Engineer: The target is a four helix bundle protein from the Microgenomates group, possibly a single domain of it.

Target sequence: MEKYDLTDQLSRSCKAIPRLIAEGYAKRHQKFGFQKYLDDALAESNETIVSLEQTKDIYGSFIDKNLCEELVKKYDILSKQIYTLRMAWRNFNV

The starting design, a 90-residue minibinder: EEEEEAEQLQALLEFTKEDIEEIEEEIEELEEEAKDEELKELLEAAKKKLKKKKRKLKKGGNGDDDVIDDIIEVQILKIILNVLNILPII

Predicted starting complex, target first:
Amino acid sequence: MEKYDLTDQLSRSCKAIPRLIAEGYAKRHQKFGFQKYLDDALAESNETIVSLEQTKDIYGSFIDKNLCEELVKKYDILSKQIYTLRMAWRNFNV
Amino acid sequence: EEEEEAEQLQALLEFTKEDIEEIEEEIEELEEEAKDEELKELLEAAKKKLKKKKRKLKKGGNGDDDVIDDIIEVQILKIILNVLNILPII
Repeated sequence: MEKYDLTDQLSRSCKAIPRLIAEGYAKRHQKFGFQKYLDDALAESNETIVSLEQTKDIYGSFIDKNLCEELVKKYDILSKQIYTLRMAWRNFNV
Repeated sequence: EEEEEAEQLQALLEFTKEDIEEIEEEIEELEEEAKDEELKELLEAAKKKLKKKKRKLKKGGNGDDDVIDDIIEVQILKIILNVLNILPII
């Protein structure tokens, strides 16, 4: 069922984002090291939002639409948090 | 411009101090619900680091690179916690 494809994608996204941030922070003293990984983490979060919206639009009768909407809200908050961290790091690392 | 960034840093520091207690509570809740041993280890490590930062910030760790790193690390933990709140829903 399409639920398994979405679950697998969400699981990979949830693991990728913390991994990217942790790797970037470990490299924060290299030129552009953290910023690049933060950009990648932000892209991952935004791509997951798109996947959730597409799944809701295409497969809404097979899934819980309220769950998809809740996940979109949580990832939207996550994207904003990553973006805020990215901007703060840029300002401090001039 | 430098004075503007110092004001932003001070505001972020105040916000970070208030967030630490909420983050500690969320970590404990996630530890109780965690089924993945790898997740439990990450949460314990994060909790230990957060307690150290709480003590350091309470002492008034002033005005150098360590404060900036501490602020960034708390914001990283906040992001990780948000991700971990998403994971059980999946």

Where does it sit?

Analyst: Mainly its third helix lies along a hydrophobic stretch of the target's helices, running from Leu10 and Cys14 past Ile21 and Leu85 to Tyr25 and Phe92. All structures and binding outcomes here are computed, not measured. Each round changes binder residues in the parent, the best design so far, and the residues they touch are the target's.

Engineer: The first round changes glutamine 8 to arginine and isoleucine 89 to glycine. Gln8 grazes target Asn91, while Ile89 rests against Leu67, Leu71 and Lys74.

Analyst: The pair is expected to reduce affinity, and no reliable pose emerges. Glycine removes a hydrophobic side chain and tends to fray helices, a plausible cause, though arginine may contribute.

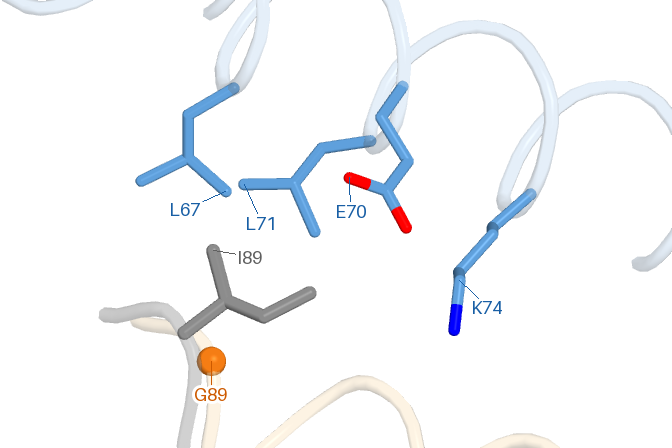
Isoleucine 89 to glycine near Leu67, Leu71 and Lys74, with the old side chain gray, the new orange and target residues blue. Throughout, dashed lines are the polar contacts of just the one model drawn; a bond that most other predictions lack is treated as absent in the text.

Engineer: What about isoleucine 72 to phenylalanine with isoleucine 86 to glutamine? Ile72 meets target Tyr25, Phe34, Leu85 and Trp89; Ile86 meets Cys14, Lys74 and Tyr75.

Analyst: That scores below the parent, with its placement uncertain. The ring may crowd an aromatic pocket, or polar glutamine may suit its largely nonpolar surroundings poorly.

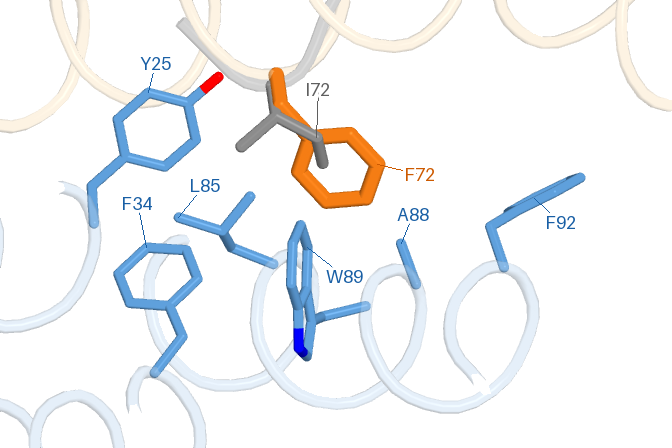
Isoleucine 72 to phenylalanine among target Tyr25, Phe34, Leu85 and Trp89.

Engineer: And asparagine 85 to aspartate with leucine 87 to glutamate? Asn85 has no lasting contact, and Leu87 leans on target Cys14.

Analyst: Predicted affinity is about unchanged, so the parent stays. Asp85 forms a salt bridge with Lys74, while Glu87 only brushes Cys14. A gain may offset a loss, or both may matter little.

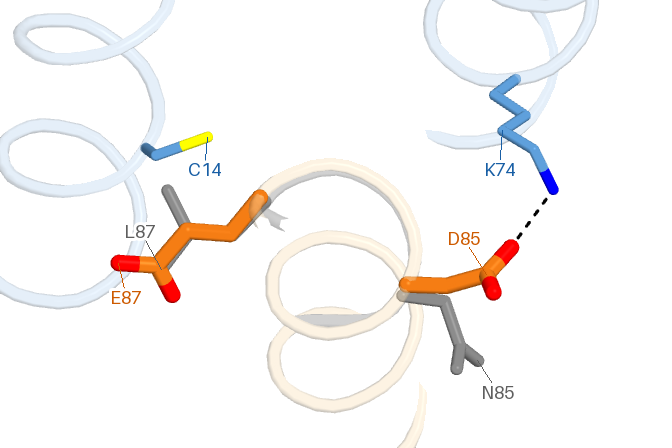
Leucine 87 to glutamate and asparagine 85 to aspartate, with target Cys14 and Lys74.

Engineer: Next is asparagine 82 to threonine alone. Asn82 lies against target Gln81 and hydrogen-bonds to it.

Analyst: This is expected to enhance affinity, and it becomes the parent. Thr82 keeps the hydrogen bond and adds packing against Leu78. Having both a hydroxyl and a methyl probably suits this boundary between polar and greasy surface.

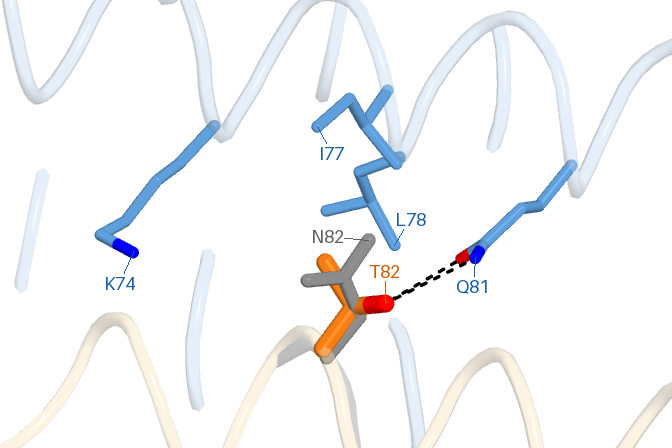
Asparagine 82 to threonine beside target Leu78 and Gln81.

Engineer: Now take glutamate 73 to leucine, lysine 78 to histidine and isoleucine 79 to methionine. Glu73 hydrogen-bonds to target Tyr25, Lys78 contacts Gln81, and Ile79 nestles among Ile21, Leu78, Gln81, Ile82 and Leu85.

Analyst: Predicted affinity is far lower, and the binder has no dependable pose. Leucine cannot make that hydrogen bond, and flexible methionine may fill the central pocket poorly, but the effects cannot be separated.

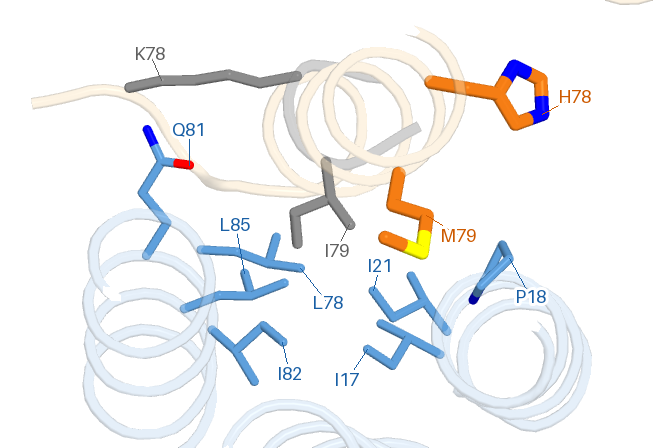
Isoleucine 79 to methionine and lysine 78 to histidine, with target Ile21, Gln81 and Leu85.

Engineer: How do glutamine 8 to leucine and glutamine 75 to tyrosine fare? The old residues just skim target Asn91 and Leu85, respectively.

Analyst: They score level with the parent and are not kept. Leu8 settles against Asn91, and Tyr75 against Thr84 and Leu85, so extra contact apparently need not bring a benefit.

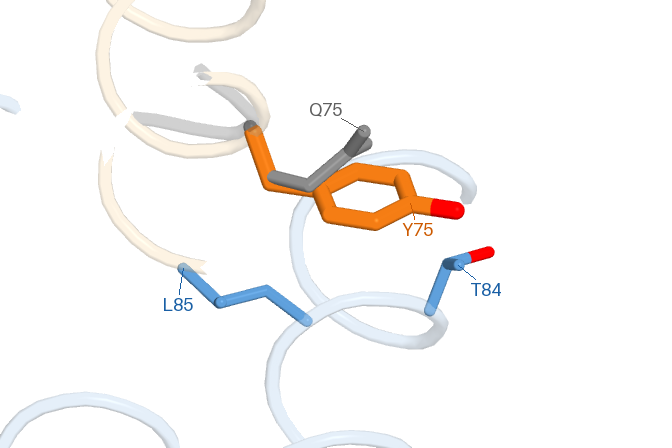
Glutamine 75 to tyrosine beside target Thr84 and Leu85.

Engineer: Then isoleucine 79 to leucine, in that central pocket, with leucine 87 to glutamine, beside target Cys14?

Analyst: The variant is far inferior by the score and cannot be placed with confidence. Position 87 tolerates glutamate in an earlier pairing, so suspicion falls on position 79, where the pocket may need isoleucine's particular branching.

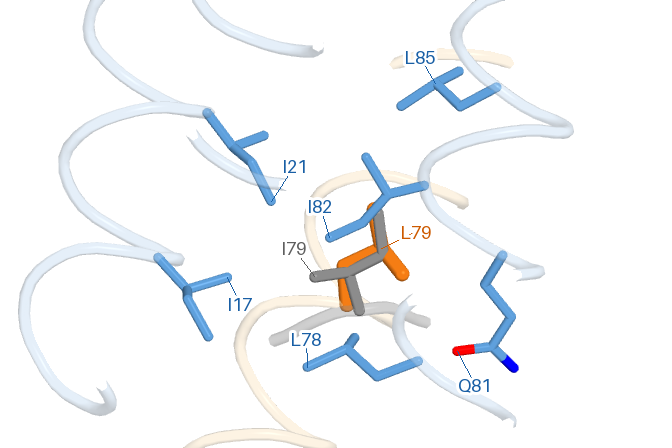
Isoleucine 79 to leucine among target Ile21, Leu78, Ile82 and Leu85.

Engineer: Consider leucine 12 to tyrosine and glutamine 75 to lysine. Leu12, on the first helix, touches target Phe92, and Gln75 hardly reaches Leu85.

Analyst: Predicted affinity is much higher, making this the new parent. Tyr12 covers Ala88 and Phe92 and hydrogen-bonds to Asn91. Lys75 lies along Thr84, Leu85 and Ala88, and the binder's Ile71 now meets Phe92. Together the ring and lysine's long hydrocarbon stem probably seal this end of the site.

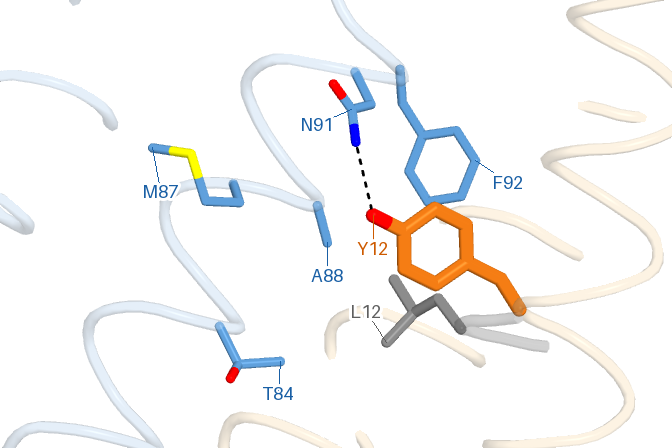
Leucine 12 to tyrosine near target Ala88, Asn91 and Phe92.

Engineer: What of leucine 42 to arginine, lysine 78 to arginine and leucine 81 to isoleucine? Lys78 now only grazes target Gln81, and the others make no persistent contact.

Analyst: The trio scores above the parent and replaces it. Arg78 rests more fully on Gln81, which may help. Arg42 and Ile81 still lack regular target contacts, so any effect of theirs is presumably indirect.

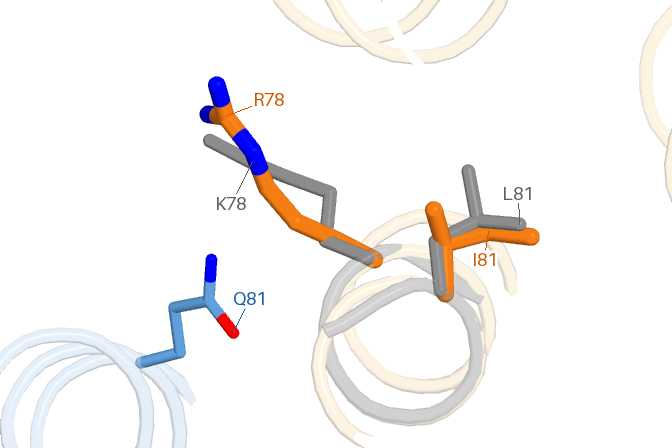
Lysine 78 to arginine and leucine 81 to isoleucine, with target Gln81.

Engineer: Suppose asparagine 85 to aspartate comes alone. In this parent, Asn85 hydrogen-bonds to target Lys74.

Analyst: That is expected to reduce affinity sharply. Asp85 holds no stable contact. Far away, the binder's Ile72 gains Phe34, but Leu9 loses Phe92 and Tyr12 loses Ala88 and Asn91. The binder may shift as a whole; local chemistry does not explain why.

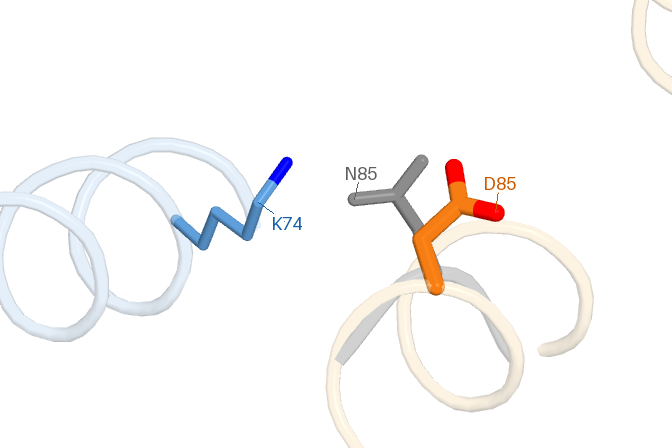
Asparagine 85 to aspartate near target Lys74.

Engineer: Another round combines arginine 78 to asparagine, valine 83 to tryptophan and isoleucine 86 to tyrosine. Arg78 touches target Gln81; Val83 touches Cys14, Pro18 and Leu78; Ile86 touches Cys14, Lys74 and Tyr75.

Analyst: It scores far below the parent, without a trustworthy pose. Two large rings on neighboring helical turns could prop the surfaces apart, and asparagine may be too short to reach Gln81.

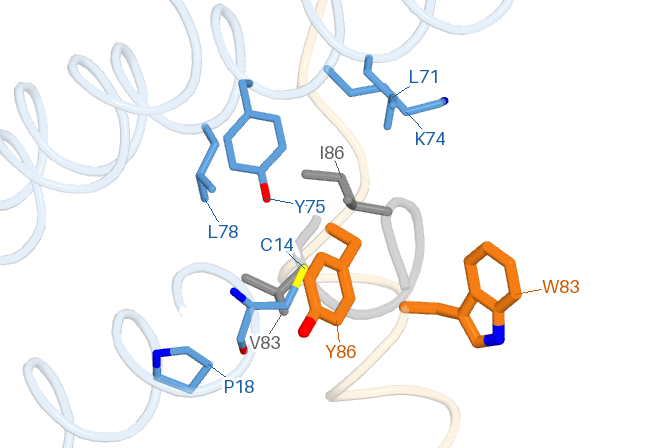
Isoleucine 86 to tyrosine and valine 83 to tryptophan, laid onto the parent's pose near target Cys14, Pro18 and Tyr75.

Engineer: And leucine 9 to isoleucine, isoleucine 72 to alanine and isoleucine 90 to leucine? Leu9 contacts target Phe92; Ile72 contacts Tyr25, Leu85, Ala88 and Trp89; Ile90 contacts Leu10, Cys14 and Leu71.

Analyst: By the score, this is greatly inferior. Ile9 retains Phe92, but Ala72 keeps only Trp89, Leu90 keeps only Leu10, and the binder's Ile71 loses Phe92. Alanine likely leaves its pocket underfilled, with thinner packing at the tail perhaps adding to the cost.

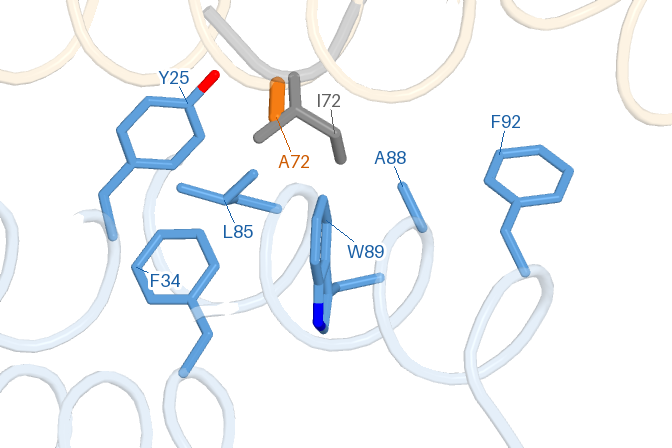
Isoleucine 72 to alanine among target Tyr25, Leu85 and Trp89.

Engineer: Next come aspartate 69 to glutamate, isoleucine 72 to glutamate and isoleucine 80 to methionine. Asp69 has a salt bridge with target Arg28, Ile72 fills the aromatic pocket, and Ile80 touches Pro18.

Analyst: Much lower affinity is predicted, and no convincing pose remains. Burying a charge at position 72 is the likeliest problem, since a carboxylate gives up water there with little in return.

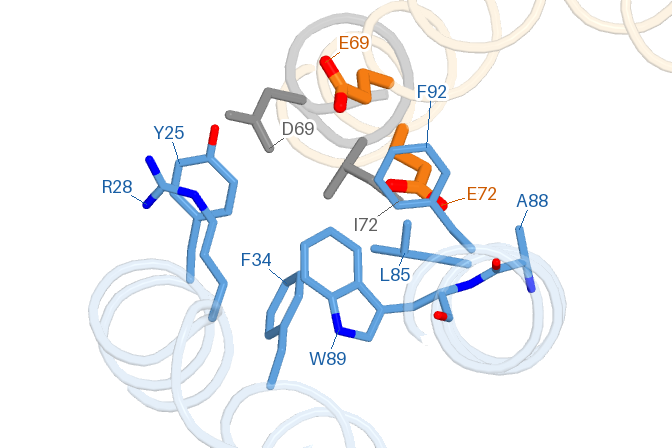
Isoleucine 72 to glutamate and aspartate 69 to glutamate, with target Tyr25, Arg28 and Trp89.

Engineer: How about leucine 9 to isoleucine, valine 67 to glutamine and asparagine 85 to aspartate? Leu9 sits on target Phe92, Val67 has no regular partner, and Asn85 hydrogen-bonds to Lys74.

Analyst: This combination is superior by the score and carries forward. Ile9 keeps Phe92, Gln67 stays unengaged, Asp85 packs against Lys74 with a salt bridge, and the binder's Ile72 gains Phe34. Aspartate alone scores far below the same parent, so its effect seems to depend on the accompanying changes.

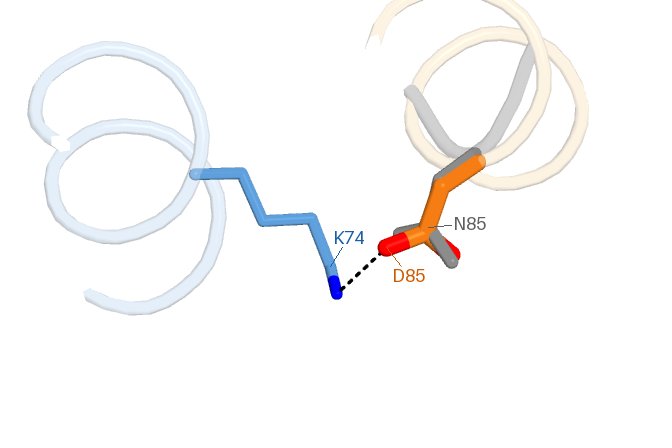
Asparagine 85 to aspartate beside target Lys74.

Engineer: Then tyrosine 12 to asparagine with isoleucine 76 to phenylalanine? Tyr12 engages target Ala88, Asn91 and Phe92, while Ile76 lies against Ile21 and Tyr25.

Analyst: A large reduction in affinity is expected. Asn12 loses hold of the target, and Phe76 trades Tyr25 for Pro18. The binder's Glu73 loses Tyr25 and Ile72 loses Phe92, although Asp69 picks up Tyr25 and Lys75 gains Thr84. Removing one ring and wedging in another probably unsettles this end.

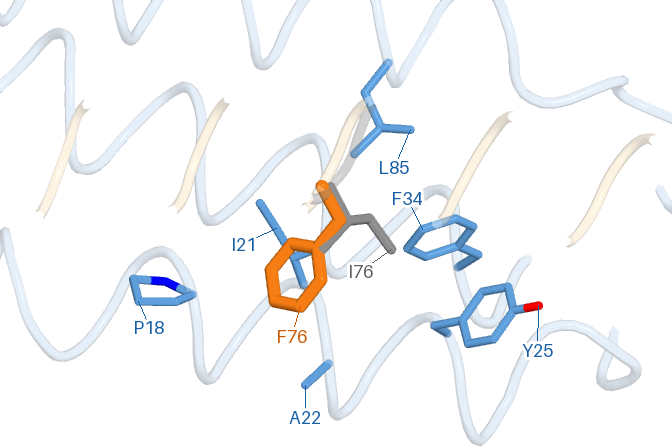
Isoleucine 76 to phenylalanine near target Pro18, Ile21 and Tyr25.

Engineer: What happens with isoleucine 72 to valine, isoleucine 80 to methionine and aspartate 85 to alanine? Ile72 touches target Tyr25, Phe34, Leu85, Trp89 and Phe92; Ile80 touches Pro18; Asp85 pairs with Lys74.

Analyst: The score hardly moves, and the parent stands. Val72 keeps the same partners, Met80 adds Ile21, and Ala85 only brushes Lys74. Valine seems large enough, and the salt bridge looks dispensable, unless methionine compensates.

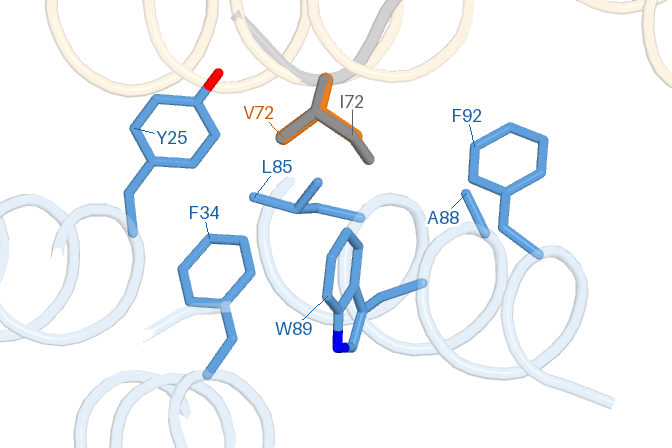
Isoleucine 72 to valine among target Tyr25, Phe34, Trp89 and Phe92.

Engineer: Which design is best overall?

Analyst: That same parent, which scores far above the start and has a confidently predicted interface. It carries Ile9, Tyr12, Arg42, Gln67, Lys75, Arg78, Ile81, Thr82 and Asp85.

Final sequence: EEEEEAEQIQAYLEFTKEDIEEIEEEIEELEEEAKDEELKERLEAAKKKLKKKKRKLKKGGNGDDDQIDDIIEVKILRIIITVLDILPII

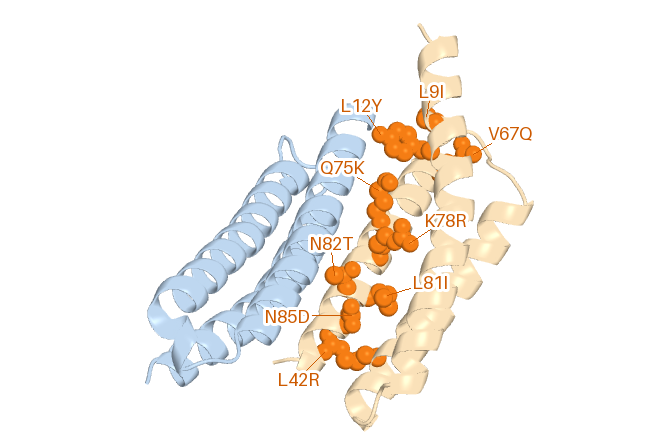
The final complex, with the target pale blue, the binder pale orange and side chains that differ from the start as orange spheres.

Engineer: So what does this target want from a binder?

Analyst: The predictions favor a helical stripe of branched hydrophobic residues: isoleucine or valine at binder position 72 in the aromatic pocket, then Ile76, Ile79, Val83, Ile86 and Ile89, running toward target Cys14 and Leu71. At the target's Phe92 end, they favor the binder's Tyr12 together with Lys75.

Along the edges, they favor side chains offering both packing and polarity, such as Thr82 and possibly Arg78 by target Gln81. The best design also retains Asp69 for target Arg28 and Glu73 for Tyr25, while aspartate at binder position 85 depends on context.

They disfavor variants that put large rings, charges, polar groups or very small residues into the stripe, or that reshape Ile79. Most of that evidence comes from combined changes, so blame at any single position remains an inference.